# Side-chain chemistry at the interface between a minibinder and a phage protein

The site on the target, a phage protein from bacteria, posed a problem of mixed chemistry. Its helices and adjoining loops presented aromatic and aliphatic side chains interspersed with amides, charges and backbone groups. A binder had to cover the nonpolar surface without depriving these polar groups of partners. All structures and binding outcomes described here came from computation, not measurement.

Target sequence: MVQTQVVKRLPPPGLVPHCPEPDFTGTTYGEAVRFIPTLQTALRRCQTQIATLNHWIEQEETTP

Starting minibinder, 87 residues: MSEVKLSKKEIKEEKKAFKKIIKILKKSGSPVAKIFAKPIEKIFNIIISLAEKGIDIDEEAVKEQEERSEGLFELINEIVEEDEKNN

Computed backbone of the complex, before any changes:
């Protein structure tokens, strides 16, 4: 008796999103304002990782 | 070193700009918006609190605040629009 098993493929480790929350530790208005670009960078990086993962998933769904 | 104080009108305008960003974040179903809603709201509240205290406000930082909040608003709009297209 032969059993057929479907194995779900996992994304490569480098495609798993990691979106750490940046932590503000400053005390001045200027430090707080300068933290905004840090948040922007984190947002962009997180969005890029999620978009890349979604692209990988779409390829997996259409690959014979 | 140039230190300044923000007028009540300027603080009101900062609050208005921040509120636009928070509104989009809270309405969005985007995973990125959900992850970053709290830290963004936190830093905006800190900026407003420091502006109201009027201590150690660098003139360059006031100019930078306007540029950075607009850039953040544009980025969030792009993220939300991208997610709505893919939904």
């Amino acid at each position: 008796m032969v059993q057929t098993q479907v194995v779900k493929r996992l994304p490569p480790p480098g495609l798993v999103p990691h979106c750490p929350e940046p932590d503000f530790t400053g005390t001045t208005y200027g430090e707080a304002v300068r933290f905004i670009p840090t948040l922007q960078t984190a947002l962009r990086r997180c969005q890029t990782q999620i978009a890349t993962l979604n692209h990988w998933i779409e390829q997996e769904e259409t690959t014979p | 070193m140039s230190e300044v104080k923000l007028s009540k009108k300027e603080i009101k305008e900062e609050k208005k700009a921040f509120k636009k960003i928070i509104k989009i974040l809270k309405k969005s179903g985007s995973p990125v918006a959900k992850i970053f809603a709290k830290p963004i709201e936190k830093i905006f509240n800190i900026i407003i609190s420091l502006a109201e205290k009027g201590i150690d406000i660098d003139e360059e930082a006031v100019k930078e605040q306007e540029e950075r909040s607009e850039g953040l608003f544009e980025l969030i709009n792009e993220i939300v629009e991208e997610d709505e297209k893919n939904n």

In the starting model, binder helix 2 lay across target F24, L39 and C46, while helix 3 followed the target from Y29 to Q47. Each mutant was made from the incumbent, the best design at that point, and compared with it.

## 1. L72N/I76R

L72N/I76R caused a steep fall in predicted affinity. In binder helix 3, L72 had rested against target I36 and Q40, while I76 grazed target L43. The mutant could not be placed reliably, so its contacts were unknown. Introducing polar groups beside aliphatic surface may have been costly, although neither replacement was tested alone.

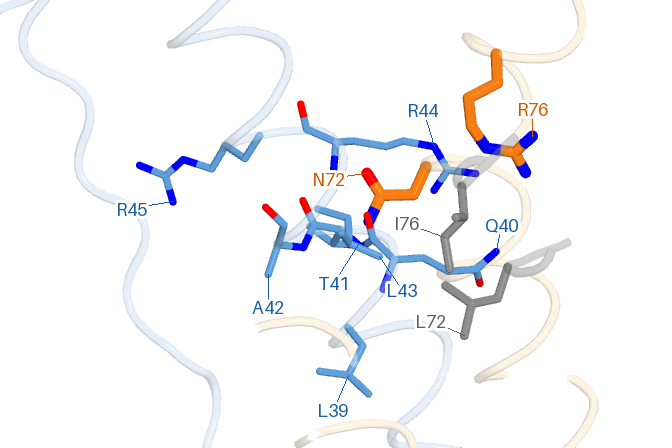
L72N/I76R laid onto the earlier pose, with old side chains in gray, new ones in orange, and target residues including Q40 and L43 in blue. These views use one predicted model apiece and draw its polar contacts as dashes; only those that persist from model to model count as bonds in the text.

## 2. Q65Y/L75W

The calculation strongly disfavored Q65Y/L75W. On helix 3, Q65 had contacted target Y29 and V33, and L75 had lain against target Q40, L43 and R44. No trustworthy binding arrangement emerged. Crowding by a larger ring was a possible cause, but no contacts were available to support it.

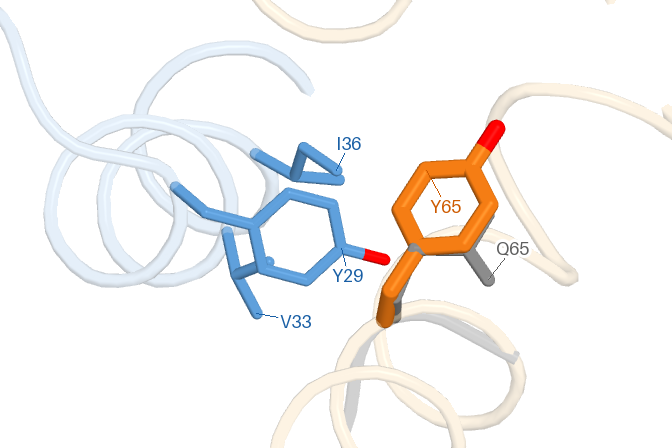
Q65Y with target Y29, V33 and I36.

## 3. F36R/I46S

F36R/I46S was expected to be a much weaker binder. From helix 2, F36 had covered target A42, L43 and C46, and I46 had met target F24. The position of the mutant was uncertain. Exchanging these hydrophobic side chains for a charge and a small hydroxyl probably removed much of the benefit of excluding water.

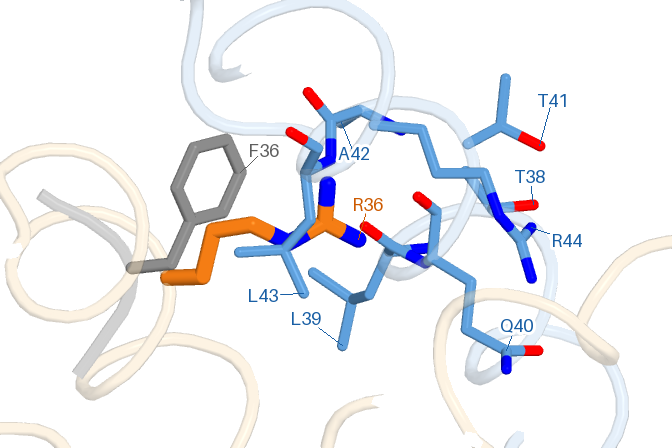
F36R laid onto the earlier pose, with target L39, A42 and L43.

## 4. Q65R/D83S

Q65R/D83S left predicted affinity essentially unchanged and was not retained. Binder R65 touched target Y29 and V33 as glutamine had, plausibly because both offer methylene groups for packing. Farther along helix 3, neither D83 nor S83 engaged the target steadily.

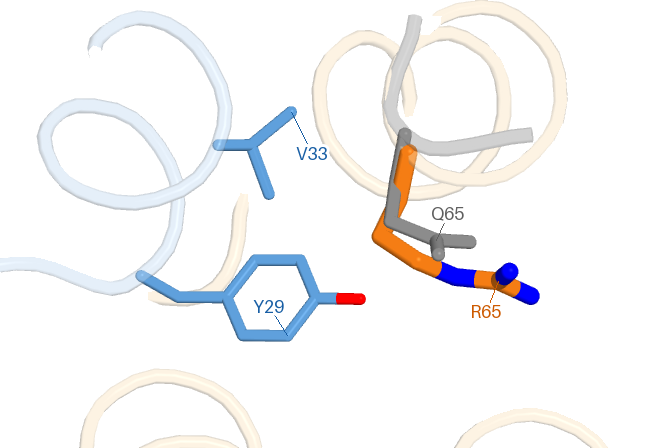
Q65R with target Y29 and V33.

## 5. F36Y/D56V

F36Y/D56V was predicted to be harmless but did not displace the incumbent. Binder Y36 preserved the ring's contacts with target A42, L43 and C46, reached target C19, and formed a hydrogen bond to the target P20 backbone. Binder loop residue 56 lost its marginal contact with target T28 and Y29. The new bond may only have repaid the cost of removing water from the hydroxyl.

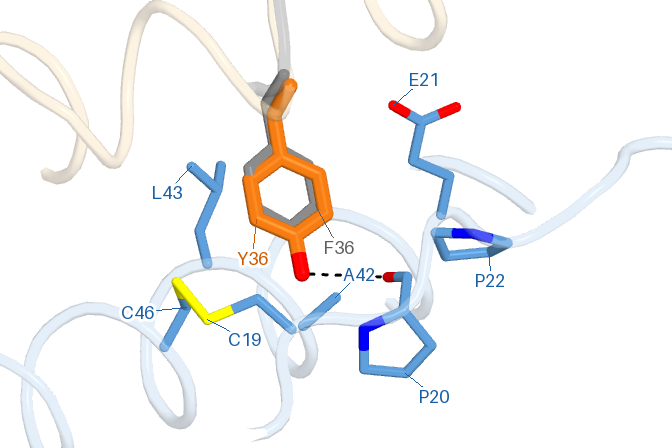
F36Y with target C19, P20, A42, L43 and C46.

## 6. Q65Y/R68F

With Q65Y/R68F, the modelled interface neither improved nor deteriorated, and the incumbent stood. Binder Y65 kept target V33 and exchanged Y29 for I36. Nearby on helix 3, F68 retained arginine's contacts with target I36 and P37 and added V33 and R34. Binder F44 also reached target I36, but binder E14 lost its hydrogen bond to target Y29, perhaps offsetting the gains. Tyrosine was thus tolerable at position 65, at least in this pairing.

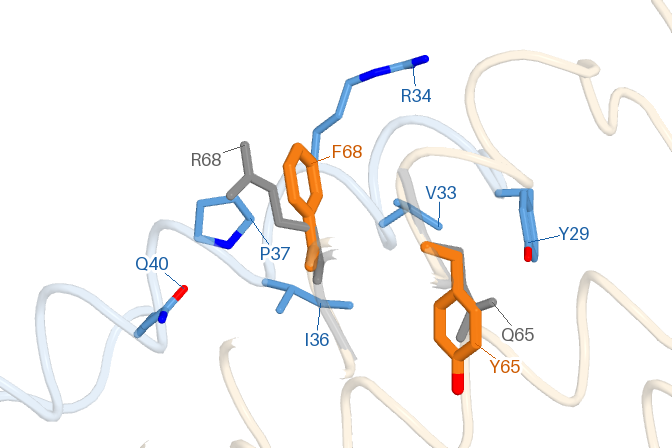
Q65Y/R68F with target Y29, V33, R34, I36 and P37.

## 7. F36A/L50F

Predicted affinity fell with F36A/L50F. Binder A36 kept target L43 but gave up A42 and C46, and binder L75 lost contact with target L43. Farther along helix 2, F50 added target F24 and A32 to leucine's contacts with T27, T28 and Y29. Broader coverage there apparently could not compensate for the losses, though it may have carried a cost of its own.

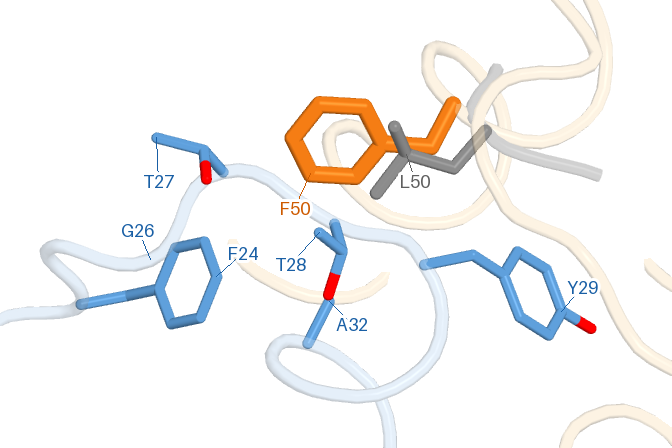
L50F with target F24, T27, T28, Y29 and A32.

## 8. F36K/E82K

F36K/E82K was predicted to be harmful. Binder K36 still touched target A42 and L43 and hydrogen-bonded to the P20 backbone, but no longer covered C46. On helix 3, the hydrogen bond from E82 to target Q47 gave way to a glancing contact, while binder V32 gained target I50. Partial burial of a charge or loss of the glutamate's bond could each have contributed.

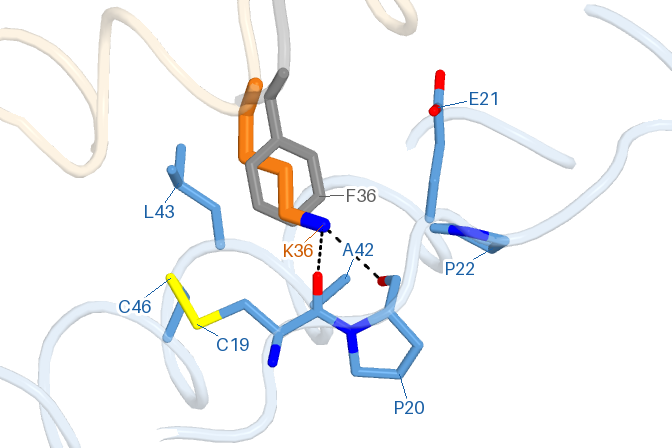
F36K with target P20, A42, L43 and C46.

## 9. A51R/R68G

The calculation was indifferent to A51R/R68G, which was not carried forward. On helix 2, R51 contacted target Y29 as alanine had. Binder G68 gave up target I36 and P37 and made a backbone hydrogen bond to target Q40. Target Y29 lost its packing with binder L6 and I47 and its hydrogen bond to E14, whereas binder V32, F36 and I40 gained target I50, P22 and L39, respectively. These changes seemed to balance.

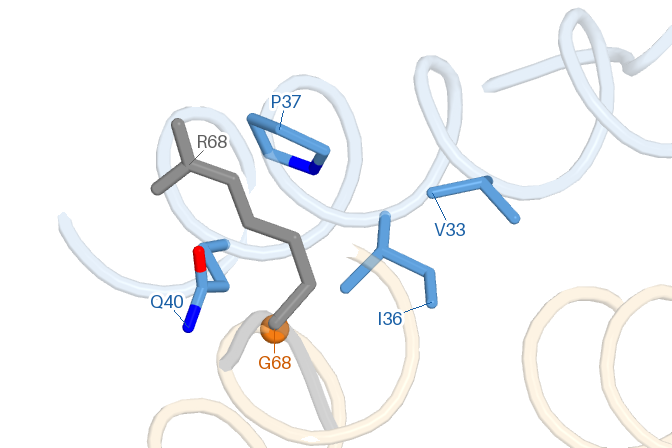
R68G with target V33, I36, P37 and Q40.

## 10. A61D/S69V

Predicted affinity rose with A61D/S69V, and this mutant became the incumbent. On helix 3, A61 had touched only target Y29; D61 also reached target G30 and formed a salt bridge with target R34. Binder V69 brushed target I36, where serine had made no lasting contact, and binder L6 parted from target Y29. Charge pairing offered a plausible explanation, but its contribution could not be separated from that of the valine.

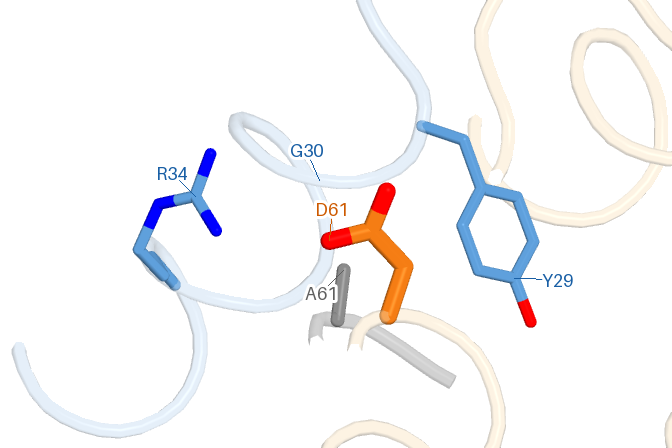
A61D with target Y29, G30 and R34.

## 11. I46W/D61N

The modelled interface deteriorated severely with I46W/D61N. Binder I46 had contacted target F24, and binder D61 had paired with target R34; the mutant yielded no dependable pose. Tryptophan may have been too bulky, and neutral asparagine could not preserve a salt bridge, so either replacement might have been responsible.

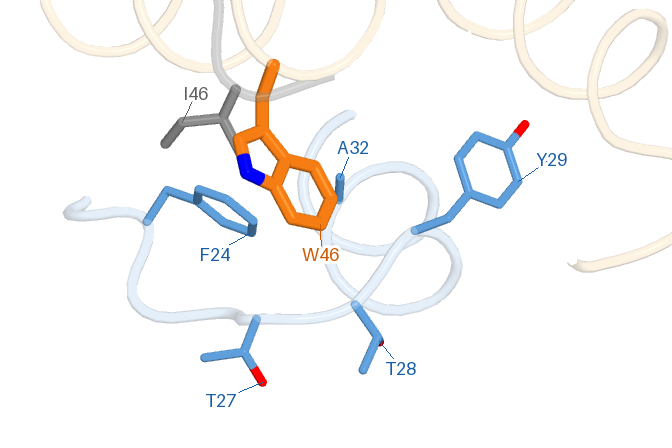
I46W with target F24, T27, Y29 and A32.

## 12. V62Y/L72F

V62Y/L72F, both in helix 3, gave what was expected to be a weaker binder. Position 62 remained only marginally in contact with target Y29. Binder F72 added target L43 to leucine's contacts with I36 and Q40, and binder I47 gained target I36. However, binder G71 lost its backbone hydrogen bond to target Q40, and binder L50 left target T27. The extra bulk may have shifted the helices.

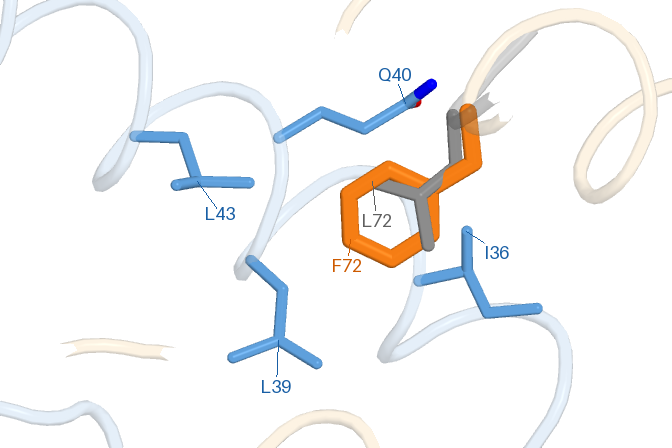
L72F with target I36, L39, Q40 and L43.

## 13. F36N/E82Y

F36N/E82Y was predicted to be very harmful. It removed the binder ring covering target A42, L43 and C46, along with the glutamate that had bonded to target Q47 in the starting model. The complex could not be modelled with confidence. A short amide was probably a poor match for that nonpolar patch, although the tyrosine's share was unresolved.

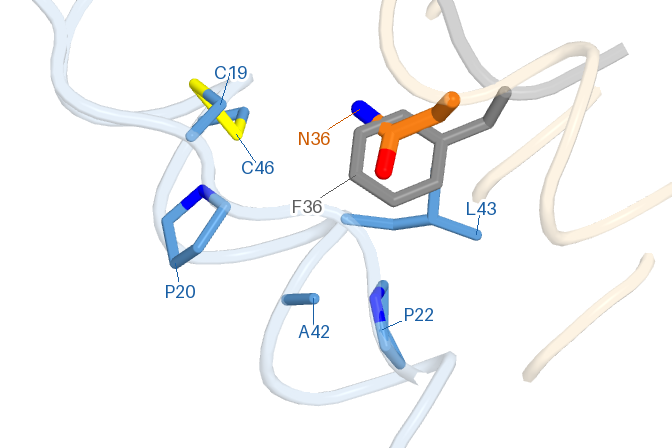
F36N with target C19, A42, L43 and C46.

## 14. V32H/I46V

Predicted affinity dropped sharply with V32H/I46V. On helix 2, H32 kept valine's contacts with target C46 and Q47 and added I50, while the shortened V46 still met target F24. These contacts did not explain so large a loss.

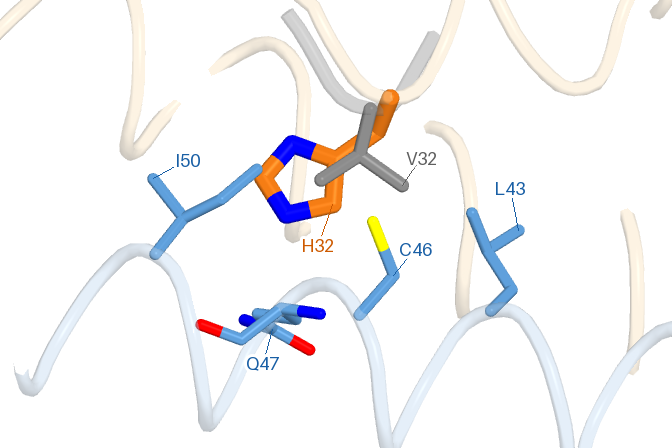
V32H with target L43, C46, Q47 and I50.

## 15. I43H/G54E

The calculation favored I43H/G54E, which became the incumbent. On helix 2, H43 preserved isoleucine's packing against target F24, A32, F35 and L39 and added a hydrogen bond to the A32 backbone. In the binder loop, where glycine had made no steady contact, E54 lay against target T28 and Y29 and bonded to the Y29 backbone.

Binder K42 also formed a salt bridge with target E21, and binder L6 and I40 gained target Y29 and L43, respectively. Satisfying backbone groups without sacrificing packing was a likely benefit, though neither replacement could be credited individually.

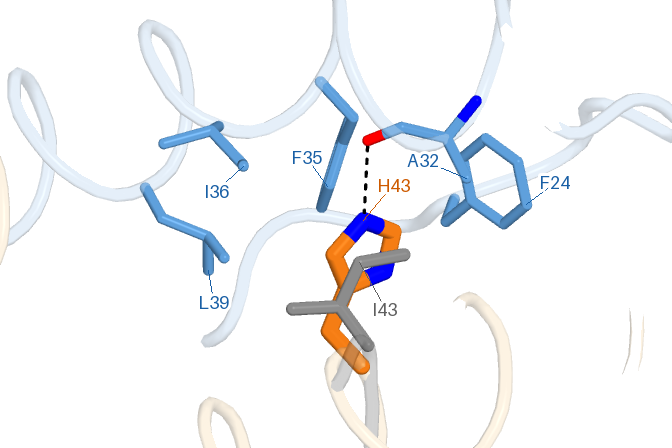
I43H with target F24, A32, F35 and L39.

## 16. I76Y/I79V

I76Y/I79V was expected to bind far more weakly. On helix 3, Y76 settled against target L43, which isoleucine had only grazed, but V79 lost the contacts of I79 with target L43 and Q47. Binder V32 gained target I50, while binder I35, I40 and R68 separated from target C19, L43 and V33, respectively. Such scattered losses suggested that the pair had disturbed the seating of both helices.

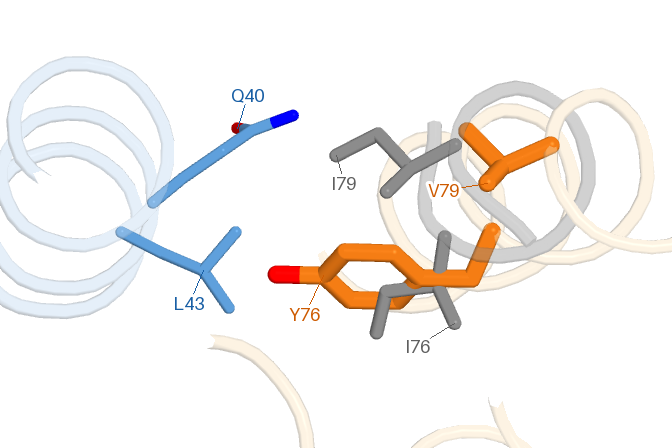
I76Y/I79V with target Q40 and L43, the old binder laid onto the new pose.

## 17. F36M/L75T

With F36M/L75T, the modelled interface deteriorated. Binder M36 covered target A42, L43 and C46 but missed C19, which phenylalanine reached in the incumbent. Binder T75 kept target L43 and R44 and exchanged packing against Q40 for a hydrogen bond. Although binder I35 gained target C46, binder K42 lost its salt bridge to target E21, and binder D83 lost the hydrogen bond it had by then formed with target Q47. Reduced nonpolar coverage and these polar losses may have outweighed the gains.

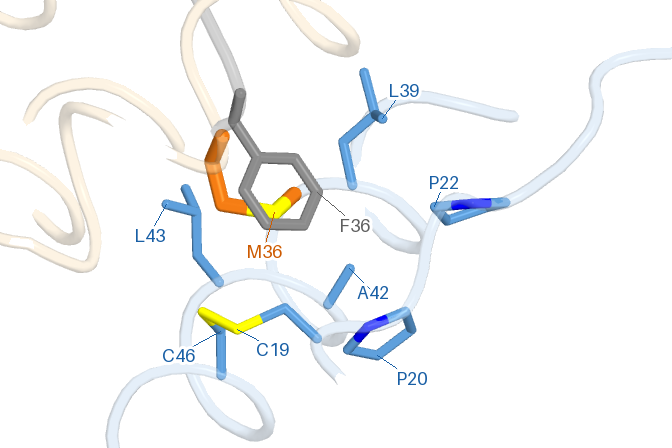
F36M with target C19, A42, L43 and C46.

## 18. P31A/E64L

P31A/E64L made no appreciable difference to predicted affinity and was not retained. On helix 2, alanine skimmed target I50 as proline had. On helix 3, L64 kept glutamate's contact with target V33 and added R34. Binder R68 lost target V33, and binder D83 lost its hydrogen bond to target Q47, possibly cancelling any benefit.

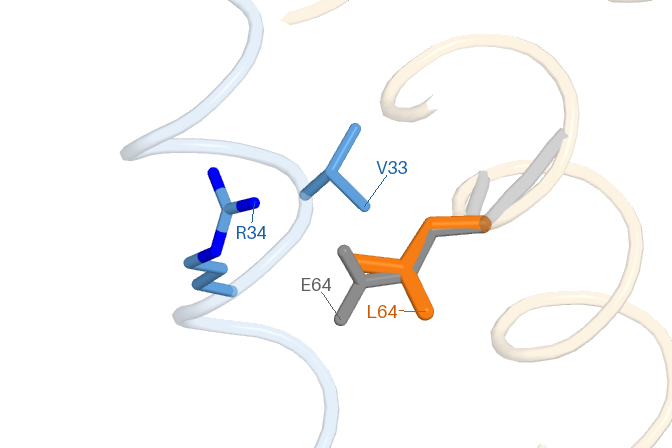
E64L with target V33 and R34.

## The final design and the preferences of the site

The best design overall carried I43H/G54E/A61D/S69V. Its interface was modelled with confidence, and it was expected to be a much stronger binder than the starting design.

Final sequence: MSEVKLSKKEIKEEKKAFKKIIKILKKSGSPVAKIFAKPIEKHFNIIISLAEKEIDIDEEDVKEQEERVEGLFELINEIVEEDEKNN

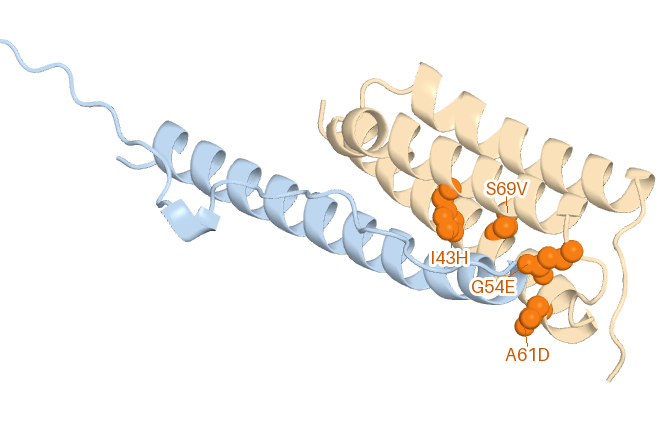
The final complex, with the target in pale blue, the binder in pale orange, and side chains that differ from the start as orange spheres.

The predictions favored a largely hydrophobic core on binder helices 2 and 3. Position 36 was best served by an aromatic ring, phenylalanine or tyrosine, over target A42, L43 and C46. Medium-sized aliphatic side chains were retained at binder I46 against target F24, and at binder L72, L75 and I79 along the target helix from I36 to Q47. Binder V32 met target C46 and Q47, while binder I47 and L50 helped enclose target Y29.

The computed gains came from mutants that preserved this packing and added polar partners: histidine at binder position 43 for the target A32 backbone, glutamate at 54 for the target Y29 backbone, and aspartate at 61 for target R34. Mutants were disfavored when they removed the ring at binder position 36, or changed size or polarity at 46, 72, 75, 76 or 79, sometimes despite gaining contacts. Because every replacement was made as part of a pair, these preferences for individual positions remained inferences.